Mutating a nanobody against a RelE/ParE family toxin

A tryptophan, bearing the largest side chain of the standard amino acids, sits on a helix of our target, a type II toxin-antitoxin system RelE/ParE family toxin from Methylocystis sp. MJC1. It shares a mostly helical site with leucines, a histidine and several charged residues. The binder is a 117-residue nanobody. Every structure and binding effect described here is computed rather than measured.

Target sequence: MSDHKLRLFWSPESEADLLDIWGEGARRFSTEIADTHLRDIHAAANRLIEHPFLSRQRDELRPGVRSIVVYPTVLFCRVAVDAVEVVRVLDGRRDLPTVFSTES

Starting nanobody: QVQLVESGGGLVQAGGSLRLSCAASGIISDITLMAWYRQDPGKQRALVARIYTSGAASYDDSVKGRFTISRDNAKNTVHLQMNSLKPEDTAVYYCNAMDFITEKQYWGQGTQVTVSS

Computed backbone of the complex, before any changes:
Amino acid sequence: MSDHKLRLFWSPESEADLLDIWGEGARRFSTEIADTHLRDIHAAANRLIEHPFLSRQRDELRPGVRSIVVYPTVLFCRVAVDAVEVVRVLDGRRDLPTVFSTES
Amino acid sequence: QVQLVESGGGLVQAGGSLRLSCAASGIISDITLMAWYRQDPGKQRALVARIYTSGAASYDDSVKGRFTISRDNAKNTVHLQMNSLKPEDTAVYYCNAMDFITEKQYWGQGTQVTVSS
């Protein structure tokens, strides 16, 4: 059954973010915990294909940016006409306004 | 369903090179993350390298600078170029793929790499 309205798109920066998150999680905890967190991040992104507005509006960081929390990380995305684009996946404890201002 | 087929293993002298290949076939929706693992007898599989669709890659410290992972997204094929091989690289090497849309993980049957001194 082909009922997807949107495609899911990962920026190169977000994929690099995922590798960094996995590496840190594996070092601090275990490969099993890191793999589970990685799967949770991907699962959250996949839910946005069908329900893009489960994400929160974050226009204060950058116009059109939205987020969804996958503790302790935050997935940042944009919702376009035909796609959800994941732009970053970041530790939620970071200074997010500064991170987004330096990456525009 | 996805099937992974490895090739390129074999016997090689220390200091030599091998190139492993893994092709994914079957009904493939999206193979976002591909990897190589290896397993010594009686031990658990250990990650060697992994690569996302963008080419972003990471490596176990024991192989950095000697091994290179690459992928051909159009063919859903991943390669592992293994240079400067050592006897401790002897293992069964497994291809791994993750389809995050179906949430299924796939493993190949493995290919033996034997590095003789």

Numbering runs sequentially along each chain, without an antibody scheme. At the start, the nanobody's framework residue Leu47 rests against that tryptophan, Trp22. Its CDR2 loop supplies Arg50, which forms a salt bridge with the toxin's Asp35, along with Tyr52, Ser54 and Ser58, while CDR3 contributes Phe100. Each mutant is made from the working design, the best one so far.

Grafting S54R onto the starting nanobody is predicted to improve its grip. In CDR2, Ser54 touches the toxin's Pro12 and hydrogen bonds to Glu15 through both backbone and side chain. Arginine keeps the Pro12 contact and the backbone bond, and trades the side-chain bond for packing against Glu15. A positive charge may suit this acidic neighbor. The mutation is carried forward.

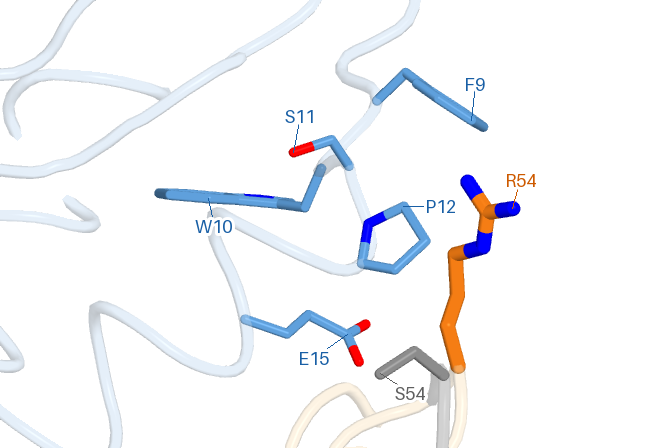
S54R near the toxin's Trp10, Pro12 and Glu15, with the old side chain in gray, the new one in orange and toxin residues in blue. Throughout, dashed lines are the polar contacts of just the one model drawn; a bond that most other predictions lack is treated as absent in the text.

Introduced into the working design, Y52K produces a large loss in predicted binding. The nanobody's Tyr52 nestles against the toxin's Glu15, Leu18, Leu19 and His42, and hydrogen bonds to that histidine. With lysine, no reliable binding arrangement emerges, perhaps because a flexible, charged chain replaces a flat ring poorly beside leucines.

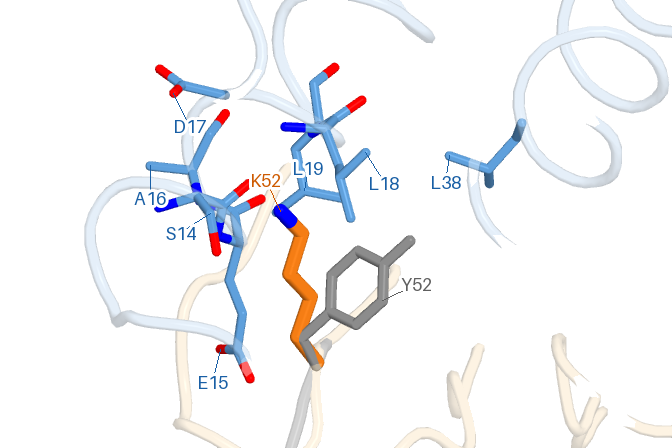
Y52K laid onto the earlier design's pose, near the toxin's Glu15, Leu18 and Leu19.

With L33H, modelled binding weakens sharply. Leu33, in CDR1, only grazes the toxin's Leu38, yet the histidine mutant cannot be placed on the toxin with confidence. So slight a contact does not explain the loss. Leucine stays.

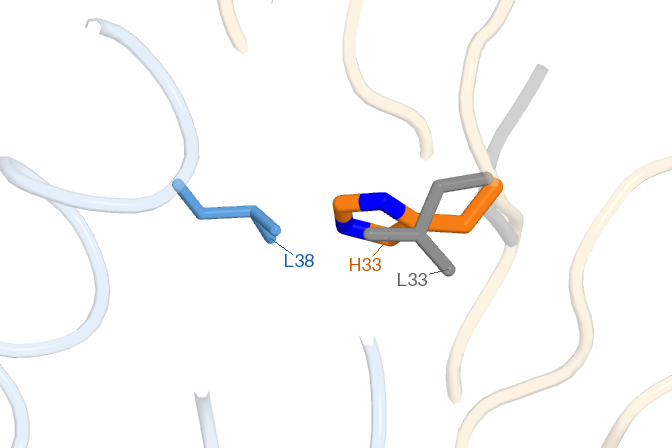
L33H beside the toxin's Leu38.

For the A57V mutant, we'd expect binding on par with the working design's. Alanine and valine at this CDR2 position both just brush the toxin's Leu19, so the added bulk seems to find little to do. Alanine is retained.

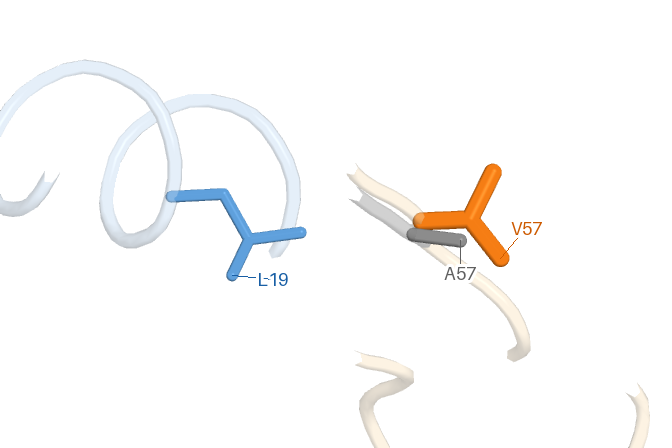
A57V beside the toxin's Leu19.

If I101K is tested, it is expected to come out level with the working design. This CDR3 residue skims the toxin's Asn46 whether it is hydrophobic or charged, suggesting a tolerant spot at the rim. The mutation is not kept.

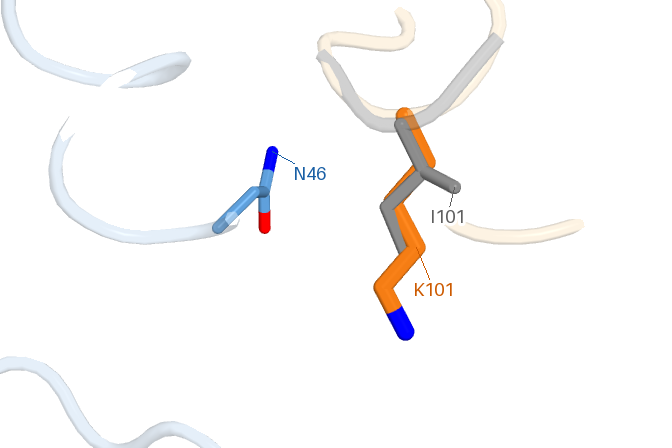
I101K beside the toxin's Asn46.

Relative to the working design, F100R makes the nanobody a much poorer predicted binder. Its Phe100 lies against the toxin's Leu38, Arg39 and His42, with a backbone hydrogen bond to Asn46. Arginine leaves the complex uncertain, plausibly because it removes the ring and brings a positive charge near the toxin's Arg39.

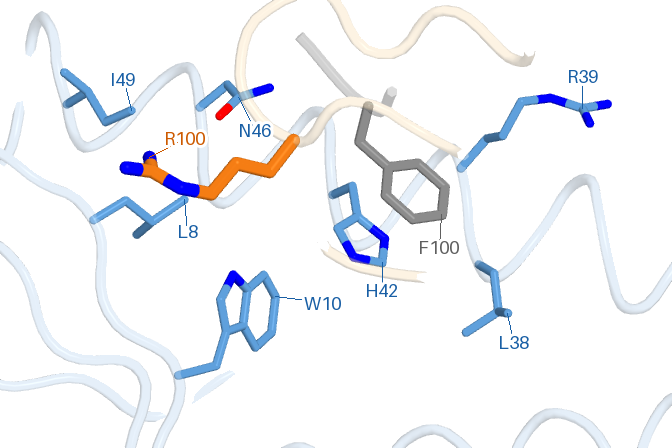
F100R among the toxin's Leu38, Arg39, His42 and Asn46.

Grafting F100S onto the working design greatly loosens its computed grip. Small, neutral serine also gives no dependable fit, so charge repulsion cannot account for both results. The likelier common cause is losing a broad hydrophobic ring, and the nanobody keeps Phe100.

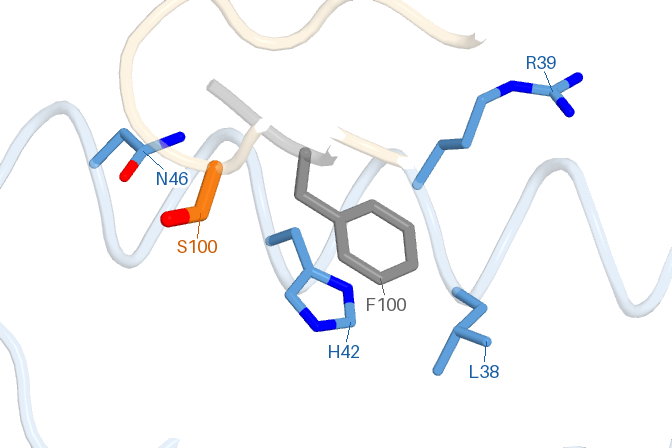
F100S among the toxin's Leu38, Arg39, His42 and Asn46.

Introduced into the working design, S58Y produces a gain in predicted binding. Serine at this CDR2 position reaches only the toxin's Leu19, whereas tyrosine spans Leu19, Trp22 and Gly23. Glycine has no side chain, so it probably leaves room for a ring to settle on the helix beside two hydrophobic neighbors. Tyr58 joins Arg54 in the working design.

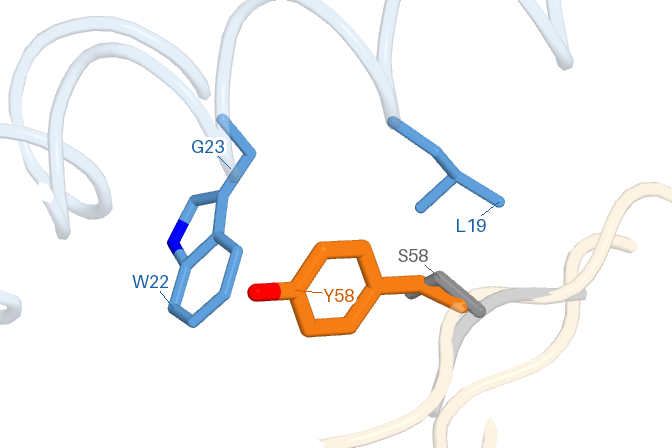
S58Y with the toxin's Leu19, Trp22 and Gly23.

With M98Y, computed binding holds steady. Methionine in CDR3 hardly reaches the toxin's Arg39, while tyrosine packs against it. Aromatic rings often pair well with arginine, but this closer contact brings no clear benefit, and methionine stays.

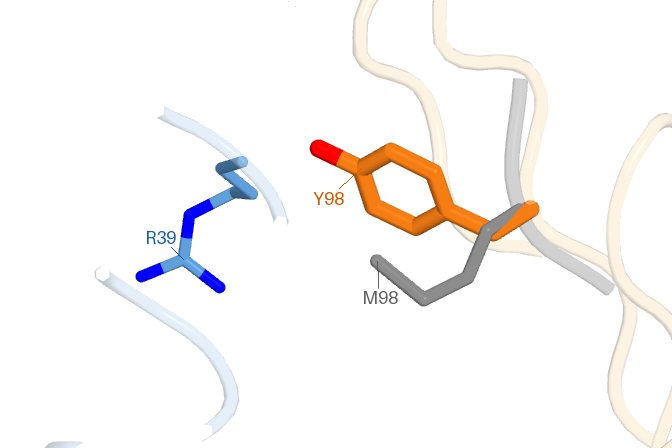
M98Y beside the toxin's Arg39.

For the R54S reversion, we'd expect binding about equal to the working design's. By now the nanobody's Arg54 also hydrogen bonds to the backbone of the toxin's Trp10. Serine gives up that bond and the packing against the toxin's Glu15, and the nanobody's Gly55 loses its backbone bond to Glu15. In return, serine regains its own side-chain bond to that glutamate. Arginine's earlier advantage is not evident here, possibly because it matters less once Tyr58 is present. With nothing gained by reverting, Arg54 remains.

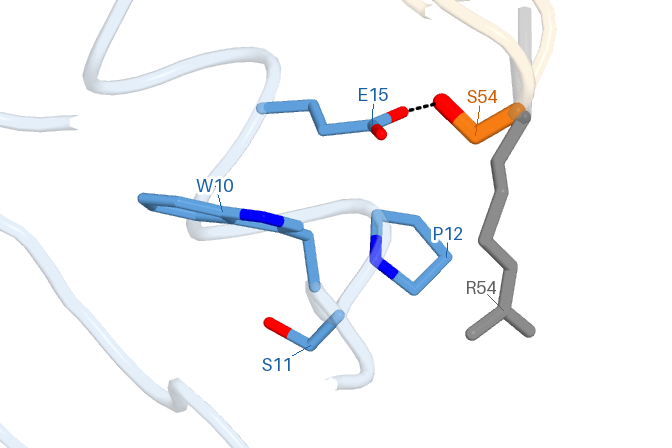
R54S near the toxin's Trp10, Ser11, Pro12 and Glu15.

If Y52N is tested, the prediction puts it far behind the working design. Asparagine can form hydrogen bonds, but it is probably too short and polar to cover the toxin's Leu18 and Leu19 and reach His42 as tyrosine does. The mutant has no convincing docked position and is dropped.

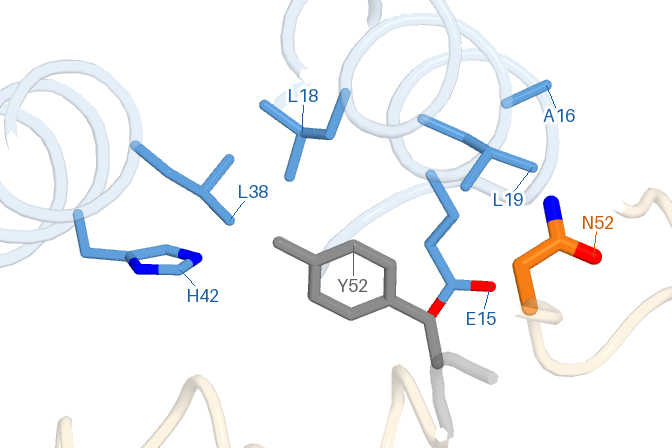
Y52N among the toxin's Glu15, Leu18, Leu19 and His42.

Relative to the working design, Q105E makes the nanobody an equivalent binder in the model. Gln105, in CDR3, has no lasting contact with the toxin, while glutamate forms a salt bridge with the toxin's Arg39. The attraction may only repay the cost of drawing both charges away from water. Glutamine is kept.

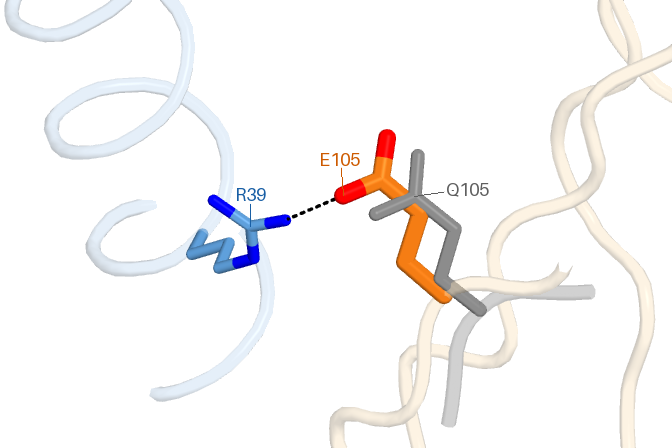
Q105E beside the toxin's Arg39.

Grafting L33F onto the working design is predicted to loosen its grip severely. The nanobody's Leu33 now lightly touches the toxin's Leu19 and Leu38, and phenylalanine leaves no trustworthy complex. Since a polar ring and a hydrophobic ring both fare badly, shape may be the issue, with leucine perhaps supporting the neighboring binding loops. It stays in place.

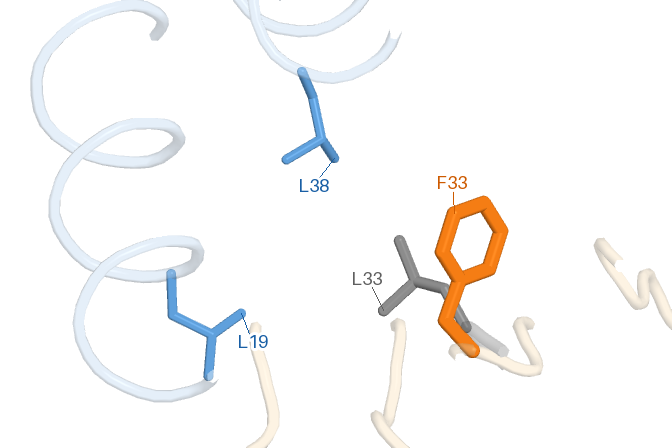
L33F with the toxin's Leu19 and Leu38.

Introduced into the working design, Y52R produces a steep loss in modelled binding. Arginine offers length, a flat tip and hydrogen bond donors, yet the nanobody's placement becomes unreliable. Like lysine, it likely makes a poor substitute for an aromatic ring against the toxin's Leu18 and Leu19, and it is discarded.

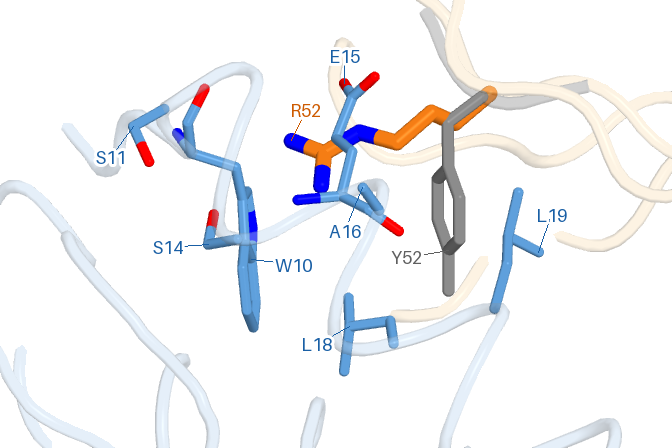
Y52R laid onto the earlier design's pose, near the toxin's Glu15, Leu18 and Leu19.

With Y52L, predicted binding weakens drastically. Leucine might be expected to suit the toxin's leucines, but it too yields no well-defined complex, so hydrophobicity alone seems insufficient. Tyrosine stays, probably favored for its combination of ring shape, reach and a hydrogen bond to the toxin's His42.

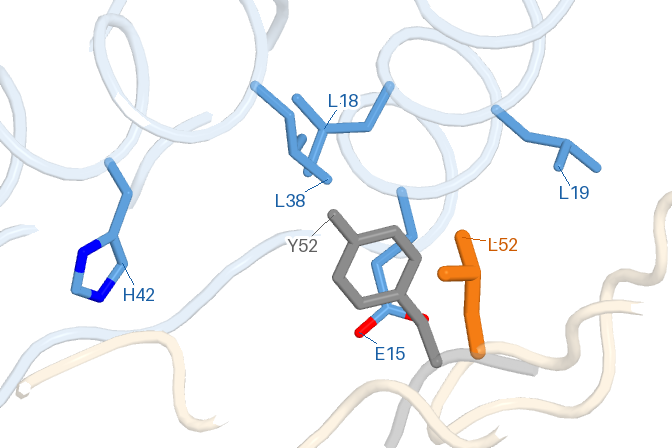
Y52L among the toxin's Glu15, Leu18, Leu19 and His42.

For the A56M mutant, we'd expect much weaker binding than the working design's. Ala56, in CDR2, sits against the toxin's Glu15 and Ala16. Methionine keeps those contacts, but the nanobody's neighboring Gly55 loses its backbone hydrogen bond to Glu15. The longer side chain may push the loop out of position, and it is not adopted.

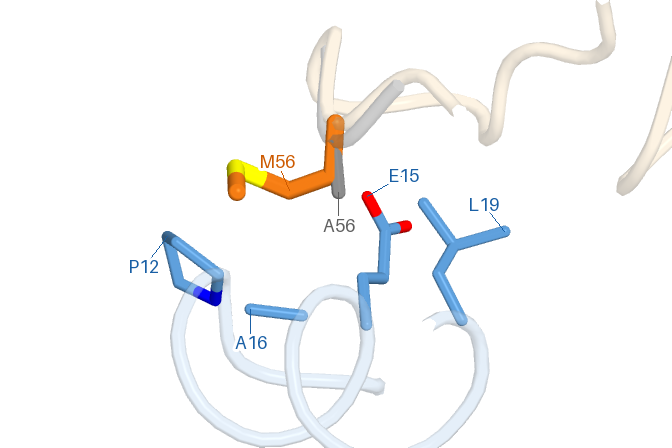
A56M near the toxin's Pro12, Glu15, Ala16 and Leu19.

If T32S is tested, it should be level with the working design, according to the prediction. Threonine in CDR1 makes only glancing contact with the toxin's His42, and serine, one methyl group smaller, makes no steady contact. That touch appears dispensable, though the working design keeps threonine.

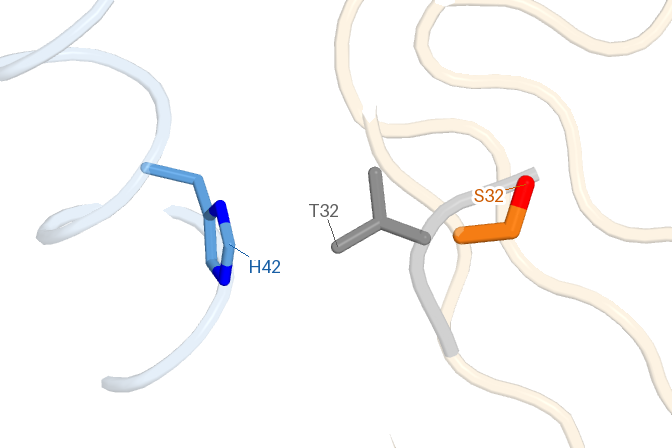
T32S beside the toxin's His42.

Relative to the working design, A56V makes the nanobody a far poorer binder in the model. Valine adds the toxin's Pro12 and Leu19 to alanine's contacts with Glu15 and Ala16, but the backbone bond from the nanobody's Gly55 disappears again. R54S loses that same bond without a clear penalty, so the bond alone is an unlikely explanation. More plausibly, both valine and methionine crowd a spot where the loop lies close to the helix. Alanine stays.

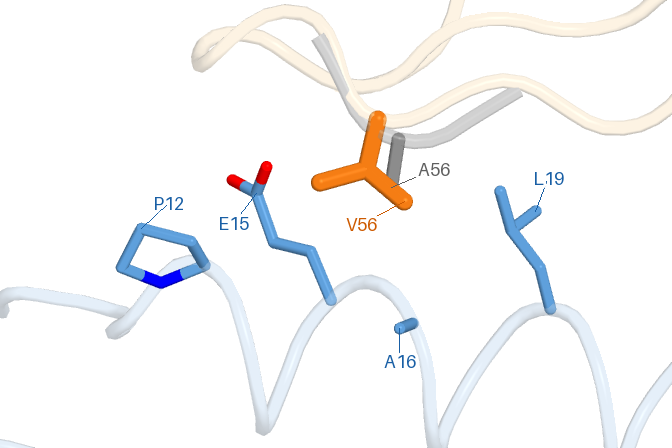
A56V near the toxin's Pro12, Glu15, Ala16 and Leu19.

The best design overall carries S54R and S58Y. It is predicted to bind far better than the starting nanobody, and its interface is modelled with confidence.

Final nanobody: QVQLVESGGGLVQAGGSLRLSCAASGIISDITLMAWYRQDPGKQRALVARIYTRGAAYYDDSVKGRFTISRDNAKNTVHLQMNSLKPEDTAVYYCNAMDFITEKQYWGQGTQVTVSS

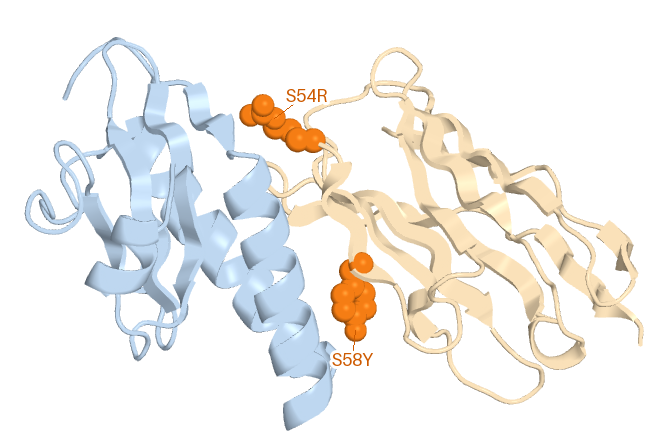
The final complex, with the toxin in pale blue, the nanobody in pale orange and the side chains changed by S54R and S58Y as orange spheres.

Against this toxin, the predictions favor an interface built on aromatic side chains. The nanobody's Tyr52 covers the toxin's Leu18 and Leu19 and bonds to His42, its Phe100 meets the toxin's Leu38, Arg39 and His42, and its Tyr58 extends the packing to the toxin's Trp22 and Gly23. Nanobody position 54 suits a residue that engages the toxin's Glu15: arginine helps at first, though serine does about as well alongside Tyr58. The nanobody's Leu47 and Arg50 retain their respective contacts with the toxin's Trp22 and Asp35, but no mutant probes their importance.

The predictions also favor a small alanine at nanobody position 56 and leucine at 33. They argue against extra bulk at 56, rings at 33, and giving up the rings at 52 or 100. Mutations at positions 32, 57 and 101 change little, as do new contacts from 98 or 105 to the toxin's Arg39. What fares best in the model is aromatic packing along the toxin's helices, with CDR2 left room to sit close.